User: The target is the COX assembly mitochondrial protein from Trebouxiophyceae: MKLPEQHVSRKVEEALLYRLKQKALEECKERAQAYADCCSGRVFSAVWSCREEFKDLNVCLSQHTTPQVLNELKRRWMEAGQPETPKWDALLKNL

The starting minibinder is: NMAEKLRQFLVDYFSGLMDHLDVMFMIYGDPIYVEMRKSAKYYRELLEAQPGATLEEVKEIAKDMVRVFYPFAEKEGSEGFMKMLNEIMKELN

Predicted complex (target, then binder):
Amino acid sequence: MKLPEQHVSRKVEEALLYRLKQKALEECKERAQAYADCCSGRVFSAVWSCREEFKDLNVCLSQHTTPQVLNELKRRWMEAGQPETPKWDALLKNL
Amino acid sequence: NMAEKLRQFLVDYFSGLMDHLDVMFMIYGDPIYVEMRKSAKYYRELLEAQPGATLEEVKEIAKDMVRVFYPFAEKEGSEGFMKMLNEIMKELN
Repeated sequence: MKLPEQHVSRKVEEALLYRLKQKALEECKERAQAYADCCSGRVFSAVWSCREEFKDLNVCLSQHTTPQVLNELKRRWMEAGQPETPKWDALLKNL
Repeated sequence: NMAEKLRQFLVDYFSGLMDHLDVMFMIYGDPIYVEMRKSAKYYRELLEAQPGATLEEVKEIAKDMVRVFYPFAEKEGSEGFMKMLNEIMKELN
């Protein structure tokens, strides 16, 4: 059984994805801290100098932000009645 | 050919910079990262639109980019800006 494809506006999808990424960042907090530490005092050189820390962080984030997880978040938002002010803790629970 | 190599390097660099700025915004919430991302996106798209650009045309875009990003580098610290400039100039040689 496959999850139904969920269609939302681009603006809604961006908002849902942003919140999903915030949750993923918490799950990956040790790698996020390592990246932030490497980037300290850097703005442009971080792209080059911290690329290994960034790669490690992105691998972790991608495990928590799959298209399947995003589609489930969209489904939950639709089932909640498409709220303008979502209860994010409830929507993101157990994703 | 040097022009295409430099153009592709800058396209890739700006893609990386946009990703970096997205993460920095998520970590810190400072809207300066959103503003910097807009500039990075602009230059990436400008370079992407010019696959036949001459070396001089690519160099002029790089110079304009350095000028635009300088206030952000000064605000965040000059070391990162100077390192980025040195990397770009190395690729130009």

Where do they meet?

Advisor: The site is mostly helical, running from target Tyr18 to Leu61, with a loop at Gly41 and Arg42 leading into a helix that begins at Val43. All structures and outcomes here are computed, with nothing measured in an experiment.

User: The first trial makes the binder substitutions F25L and K83R. What happens?

Advisor: Phe25 in helix 1 grazes target Tyr18, while Lys83 in helix 4 has no stable contact. Predicted binding is essentially unchanged, so the starting design remains the current lead. Neither new residue engages the target.

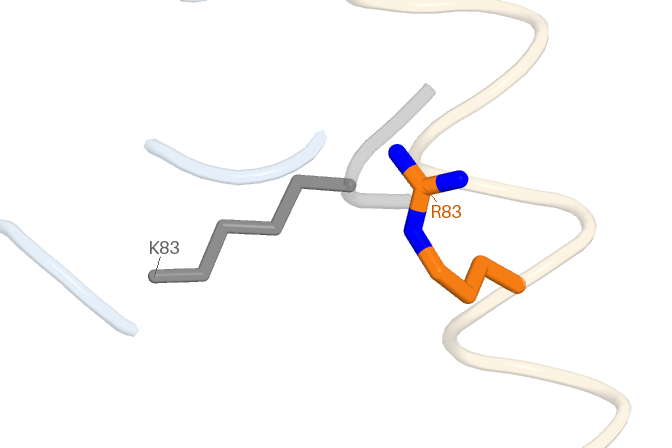
Binder substitution K83R, old side chain gray and new orange, with no target residue (blue in other close-ups) near enough to draw. Only one of the repeated predictions is pictured each time, with dashes for its possible hydrogen bonds; only those that persist from model to model count as bonds in the text.

User: What about E76Q?

Advisor: Glu76 in helix 3 rests against target Val43. The substitution is predicted to impair binding severely, leaving no reliable pose. Glutamine is similar in size but neutral, which suggests the charge matters.

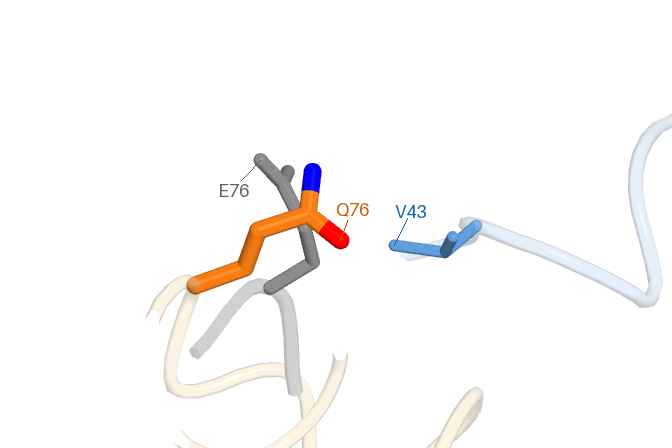
E76Q overlaid on the earlier pose, beside target Val43.

User: And V23W with A73V?

Advisor: Val23 in helix 1 touches target Tyr35 and Phe54, and Ala73 in helix 3 touches target Phe44. Together they are predicted to impair binding. Trp23 reaches target Lys21, Leu25 and Leu61 but leaves Tyr35, while Val73 stays on target Phe44. Either larger side chain may fit poorly.

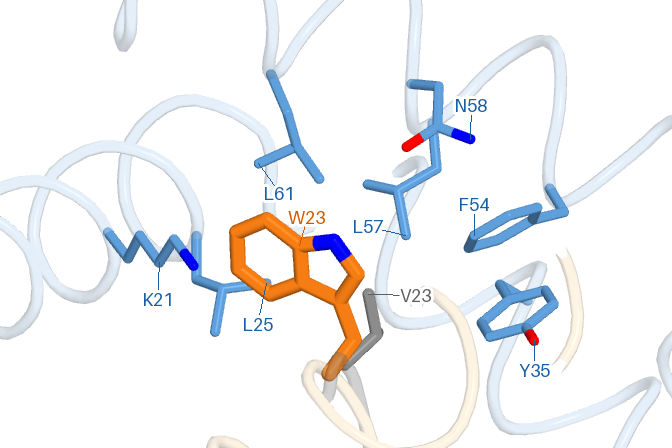
V23W among target Lys21, Leu25, Tyr35, Phe54 and Leu61.

User: How do S78L and G80S fare?

Advisor: Neither Ser78, in a loop, nor Gly80, in helix 4, has a lasting target contact. The pair is predicted to improve binding and joins the current lead. The new residues also lack stable contacts, so the cause is unclear, though replacing glycine might steady the helix.

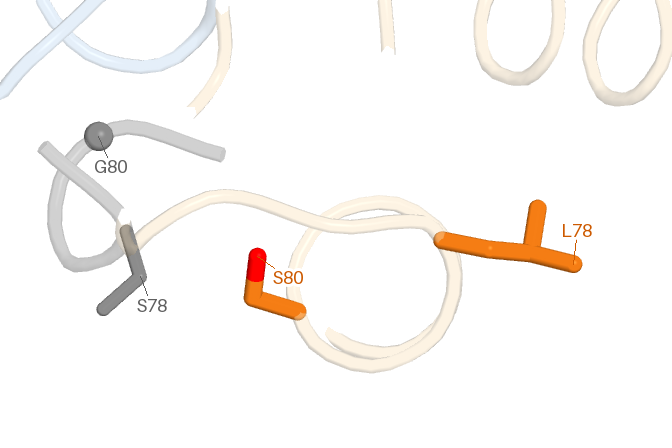
S78L and G80S, with no target residue near enough to draw.

User: What does E76M do?

Advisor: In the current lead, Glu76 lies against target Arg42 and hydrogen-bonds to the backbone of Val43, Phe44 and Ser45, plus the Ser45 side chain. Methionine is predicted to impair binding. It only brushes target Val43, and binder Val66 and Ala73 lose target Phe44. A carboxylate probably suits the exposed backbone NH groups at the start of this target helix.

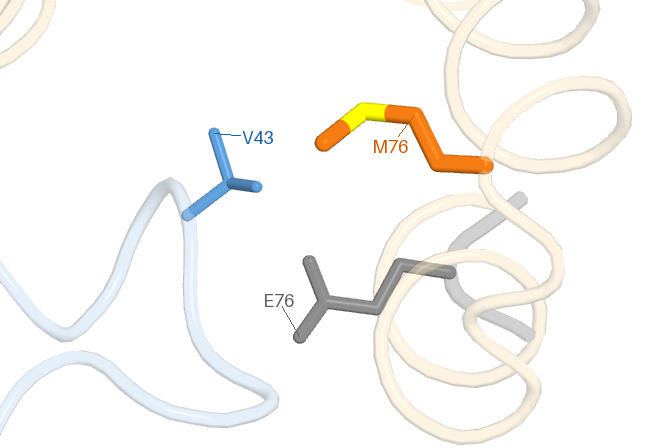
E76M beside target Val43.

User: And F69A with E76N?

Advisor: Phe69 in helix 3 sits against target Phe44, and Glu76 holds those hydrogen bonds. This trial is predicted to impair binding greatly, and no dependable pose emerges. Lost aromatic packing, a shorter neutral residue at 76, or both could be responsible.

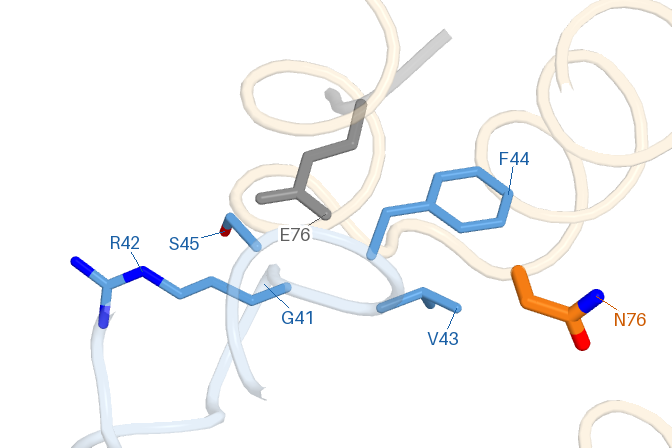
E76N overlaid on the earlier pose, near target Gly41 through Ser45.

User: What if E76N comes with F72W?

Advisor: Phe72, a turn from Glu76, just skims target Val43. Again the substitutions are predicted to impair binding severely, with no trustworthy pose. The shared E76N is a plausible cause, although neither trial isolates it.

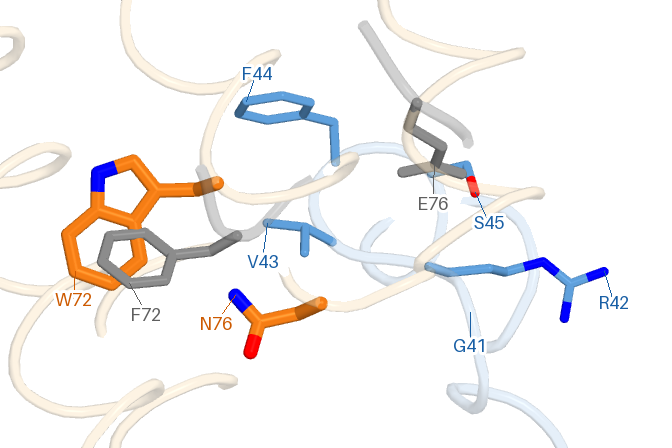
E76N and F72W overlaid on the earlier pose, near target Gly41 through Ser45.

User: How about M26Y?

Advisor: Met26 in helix 1 touches target Lys21, and its backbone hydrogen-bonds to target Gln22. Predicted binding stays about level, so the current lead stands. Tyr26 meets target Leu25, Lys29 and Ala32 and hydrogen-bonds to target Glu26, while binder Asp19 and Asp22 form salt bridges with target Lys21. Packing lost by binder Leu17, Val23 and Ile27 may cancel those gains.

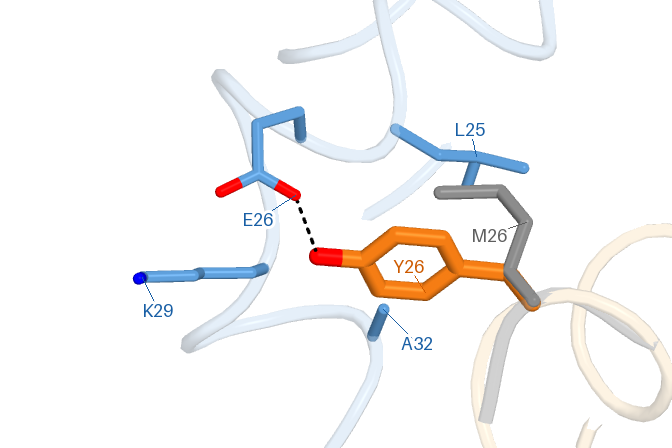
M26Y with target Leu25, Glu26, Lys29 and Ala32.

User: What comes of D19W and V23F?

Advisor: Both helix 1 residues touch target Phe54, and Val23 also meets target Tyr35. The combination is predicted to impair binding. Trp19 adds target Leu57, Leu61 and a hydrogen bond to Asn58, while Phe23 trades target Phe54 for Leu25 and Leu57. Binder Ile27 and Met65 lose contacts, so the bulk may shift the surrounding fit.

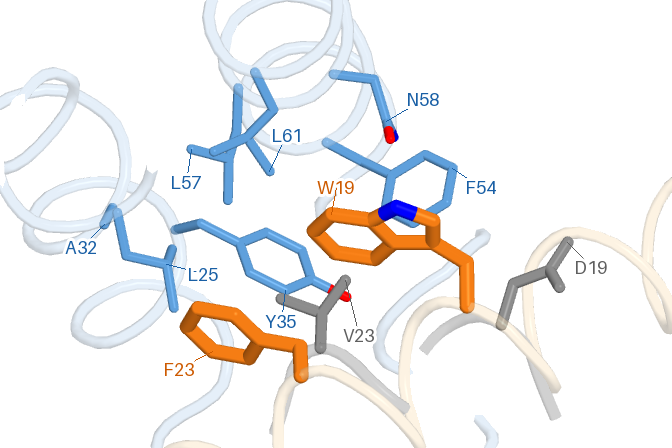
D19W and V23F with target Leu25, Tyr35, Phe54, Leu57 and Asn58.

User: And L17D with E74K?

Advisor: Leu17 in helix 1 leans on target Val47, while Glu74 in helix 3 has no regular partner there. These substitutions are predicted to impair binding sharply, and the pose becomes uncertain. Placing a charge against valine is probably costly, though E74K may contribute.

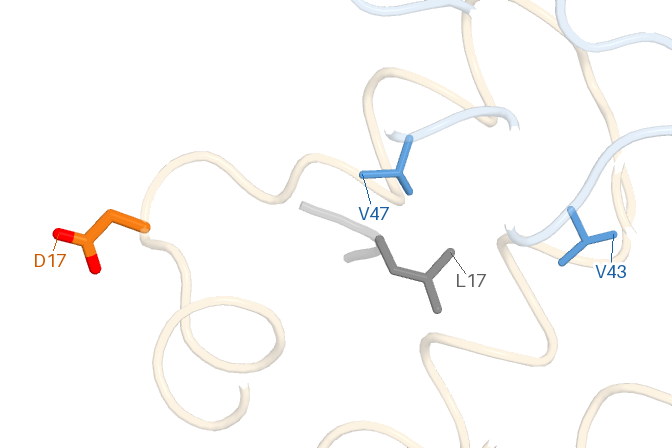
L17D overlaid on the earlier pose, near target Val43 and Val47.

User: What does F81E do?

Advisor: Phe81 in helix 4 lies against target Phe44. Glutamate is predicted to improve binding greatly and enters the current lead. It keeps that contact, adds target Arg42, and hydrogen-bonds to the backbone of Val43, Phe44 and Ser45 and to the Ser45 side chain. Binder Glu76 makes these same bonds in the previous lead, so position 81 may be a better place from which to cap the target helix.

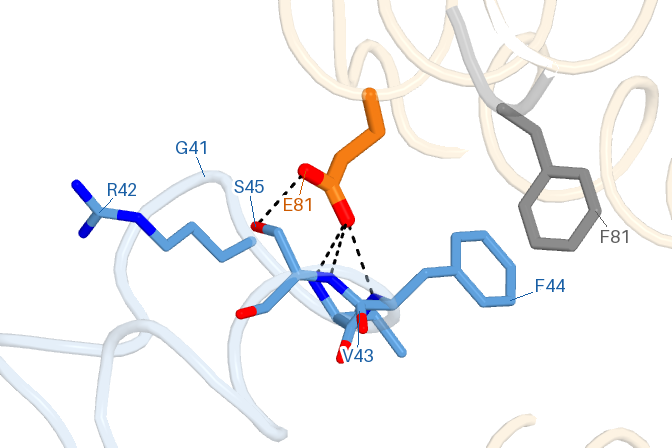
F81E with target Gly41 through Ser45.

User: How about A73W?

Advisor: Ala73 now only grazes target Phe44. Tryptophan is predicted to impair binding strongly. It contacts target Val43 and Phe44, but binder Leu17 loses target Phe44, and binder His20 loses target Val47 and Phe54. The large ring probably displaces helix 1 packing.

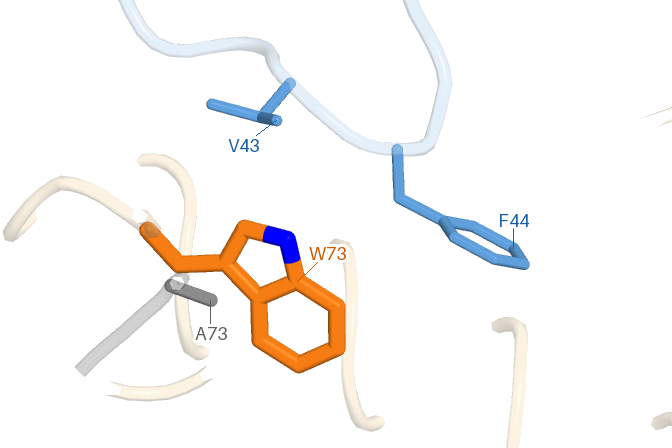
A73W beside target Val43 and Phe44.

User: And Y13I with D19M?

Advisor: Tyr13 in helix 1 hydrogen-bonds to the target's Phe44 backbone and touches its Val47 and Trp48, while Asp19 meets target Phe54. The pair is predicted to impair binding markedly. Met19 retains its contact but Ile13 holds none, pointing to the lost tyrosine as the likelier cause.

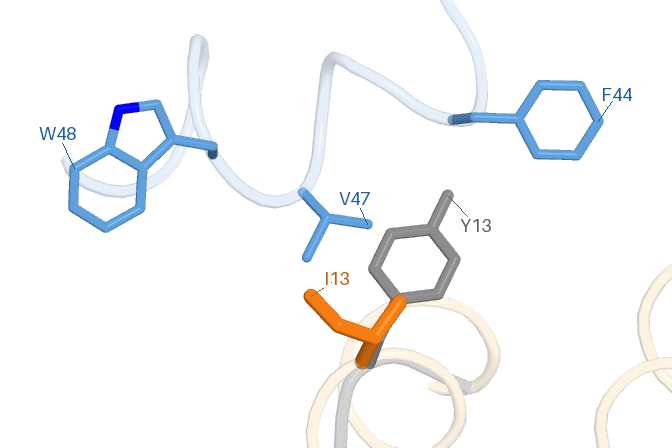
Y13I with target Phe44, Val47 and Trp48.

User: What happens with H20I?

Advisor: His20 in helix 1 hydrogen-bonds to target Tyr35 and nestles against Val47 and Phe54. Isoleucine is predicted to impair binding severely. It touches target Ala46, Val47 and Phe54, but both it and binder Met24 lose target Tyr35. Hydrophobic contact apparently cannot replace the polar ring.

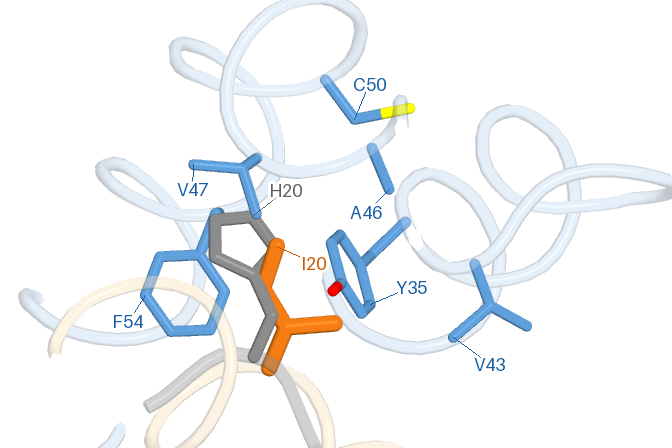
H20I with target Tyr35, Ala46, Val47 and Phe54.

User: How do G16T and M26L fare?

Advisor: In helix 1, Gly16 scarcely reaches target Val47, and Met26 touches target Lys21 and Leu25. This trial is predicted to improve binding, and both substitutions pass into the current lead. Thr16 settles against target Val47, Leu26 adds target Tyr18 and Gln22, and binder Phe25 gains target Tyr18. Either substitution may fill space without crowding.

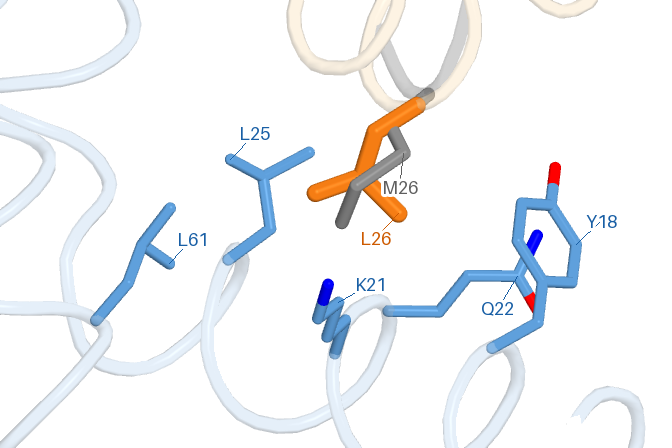
M26L with target Tyr18, Lys21, Gln22 and Leu25.

User: And F69W with L78V?

Advisor: Phe69 contacts target Phe44, and Leu78 now reaches target Gly41 and Val43. The changes are predicted to impair binding. Trp69 keeps its partner, whereas Val78 loses target Val43. Valine may be too short, or tryptophan too bulky.

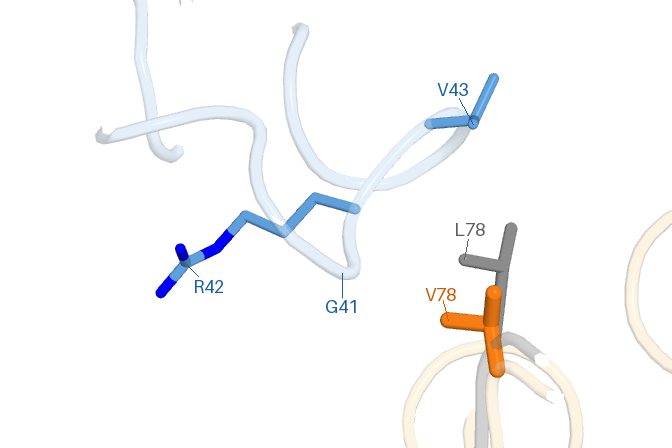
L78V near target Gly41, Arg42 and Val43.

User: What about M24Q and E81R?

Advisor: Met24 in helix 1 touches target Tyr35 and Val43, and Glu81 bonds to the start of the target helix. Replacing both is predicted to impair binding greatly. Gln24 hydrogen-bonds to target Tyr35, but Arg81 disengages, and binder Leu78 and Leu85 lose their contacts. The likely problem is that arginine cannot accept the backbone hydrogen bonds, though M24Q may share the blame.

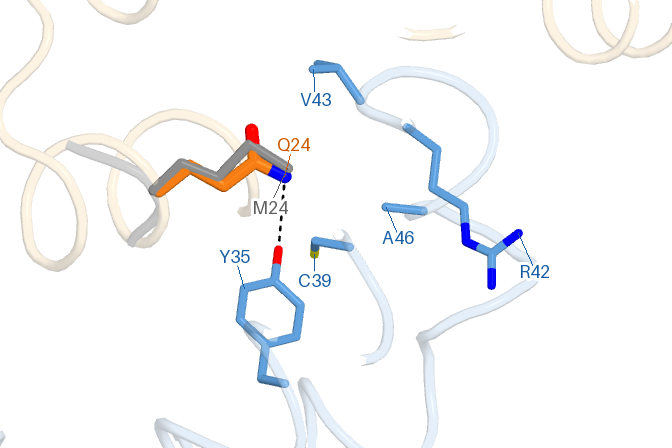
M24Q with target Tyr35, Cys39 and Val43.

User: What does F25K do?

Advisor: Phe25 rests on target Tyr18. Predicted binding hardly moves, and the current lead is kept. Lys25 hydrogen-bonds to that tyrosine, perhaps an even trade for the ring contact.

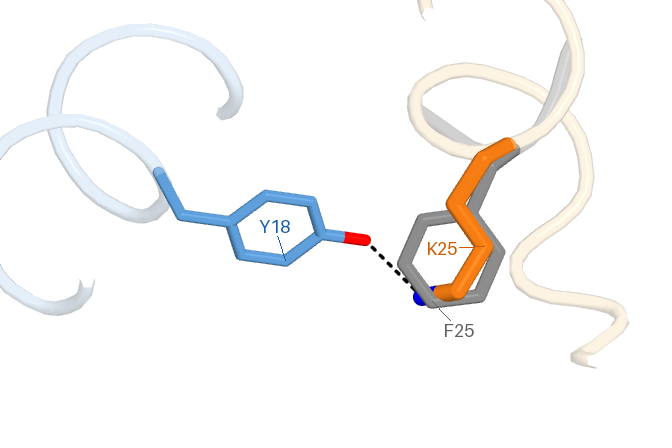
F25K beside target Tyr18.

User: Which design is best overall?

Advisor: The current lead, carrying G16T, M26L, S78L, G80S and F81E, is predicted to improve binding greatly over the start, with a confidently modelled interface. Its sequence is: NMAEKLRQFLVDYFSTLMDHLDVMFLIYGDPIYVEMRKSAKYYRELLEAQPGATLEEVKEIAKDMVRVFYPFAEKEGLESEMKMLNEIMKELN

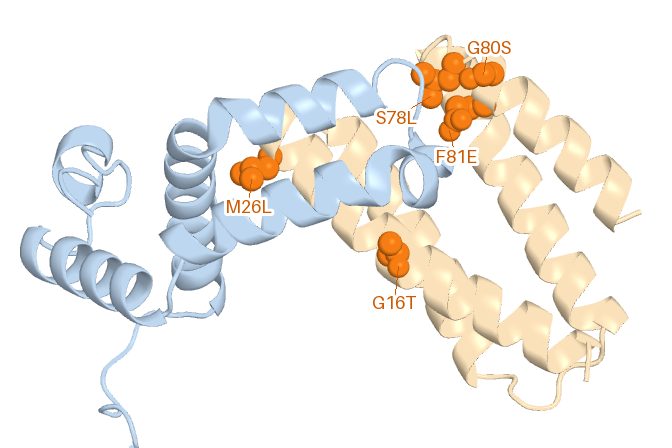
The final complex, target pale blue and binder pale orange, with side chains that differ from the start as orange spheres.

User: What does this target want from a binder?

Advisor: The predictions favor a glutamate accepting hydrogen bonds from target Val43 through Ser45, best supplied here from binder position 81. Around it, they favor hydrophobic cover for target Val43 and Phe44 from binder Phe69, Phe72, Leu78 and Leu85.

On binder helix 1, they favor hydrogen-bonding rings at Tyr13 and His20, nonpolar Leu17 against target Val47, and modestly sized Thr16, Val23 and Leu26. Binder position 25 is tolerant.

They disfavor removing the capping carboxylate, putting tryptophan at binder position 73 and, judging only from paired substitutions, placing charge at 17 or large aromatics at 19 and 23. Extra contacts bring no predicted gain in these trials when a bulky ring unsettles neighboring packing.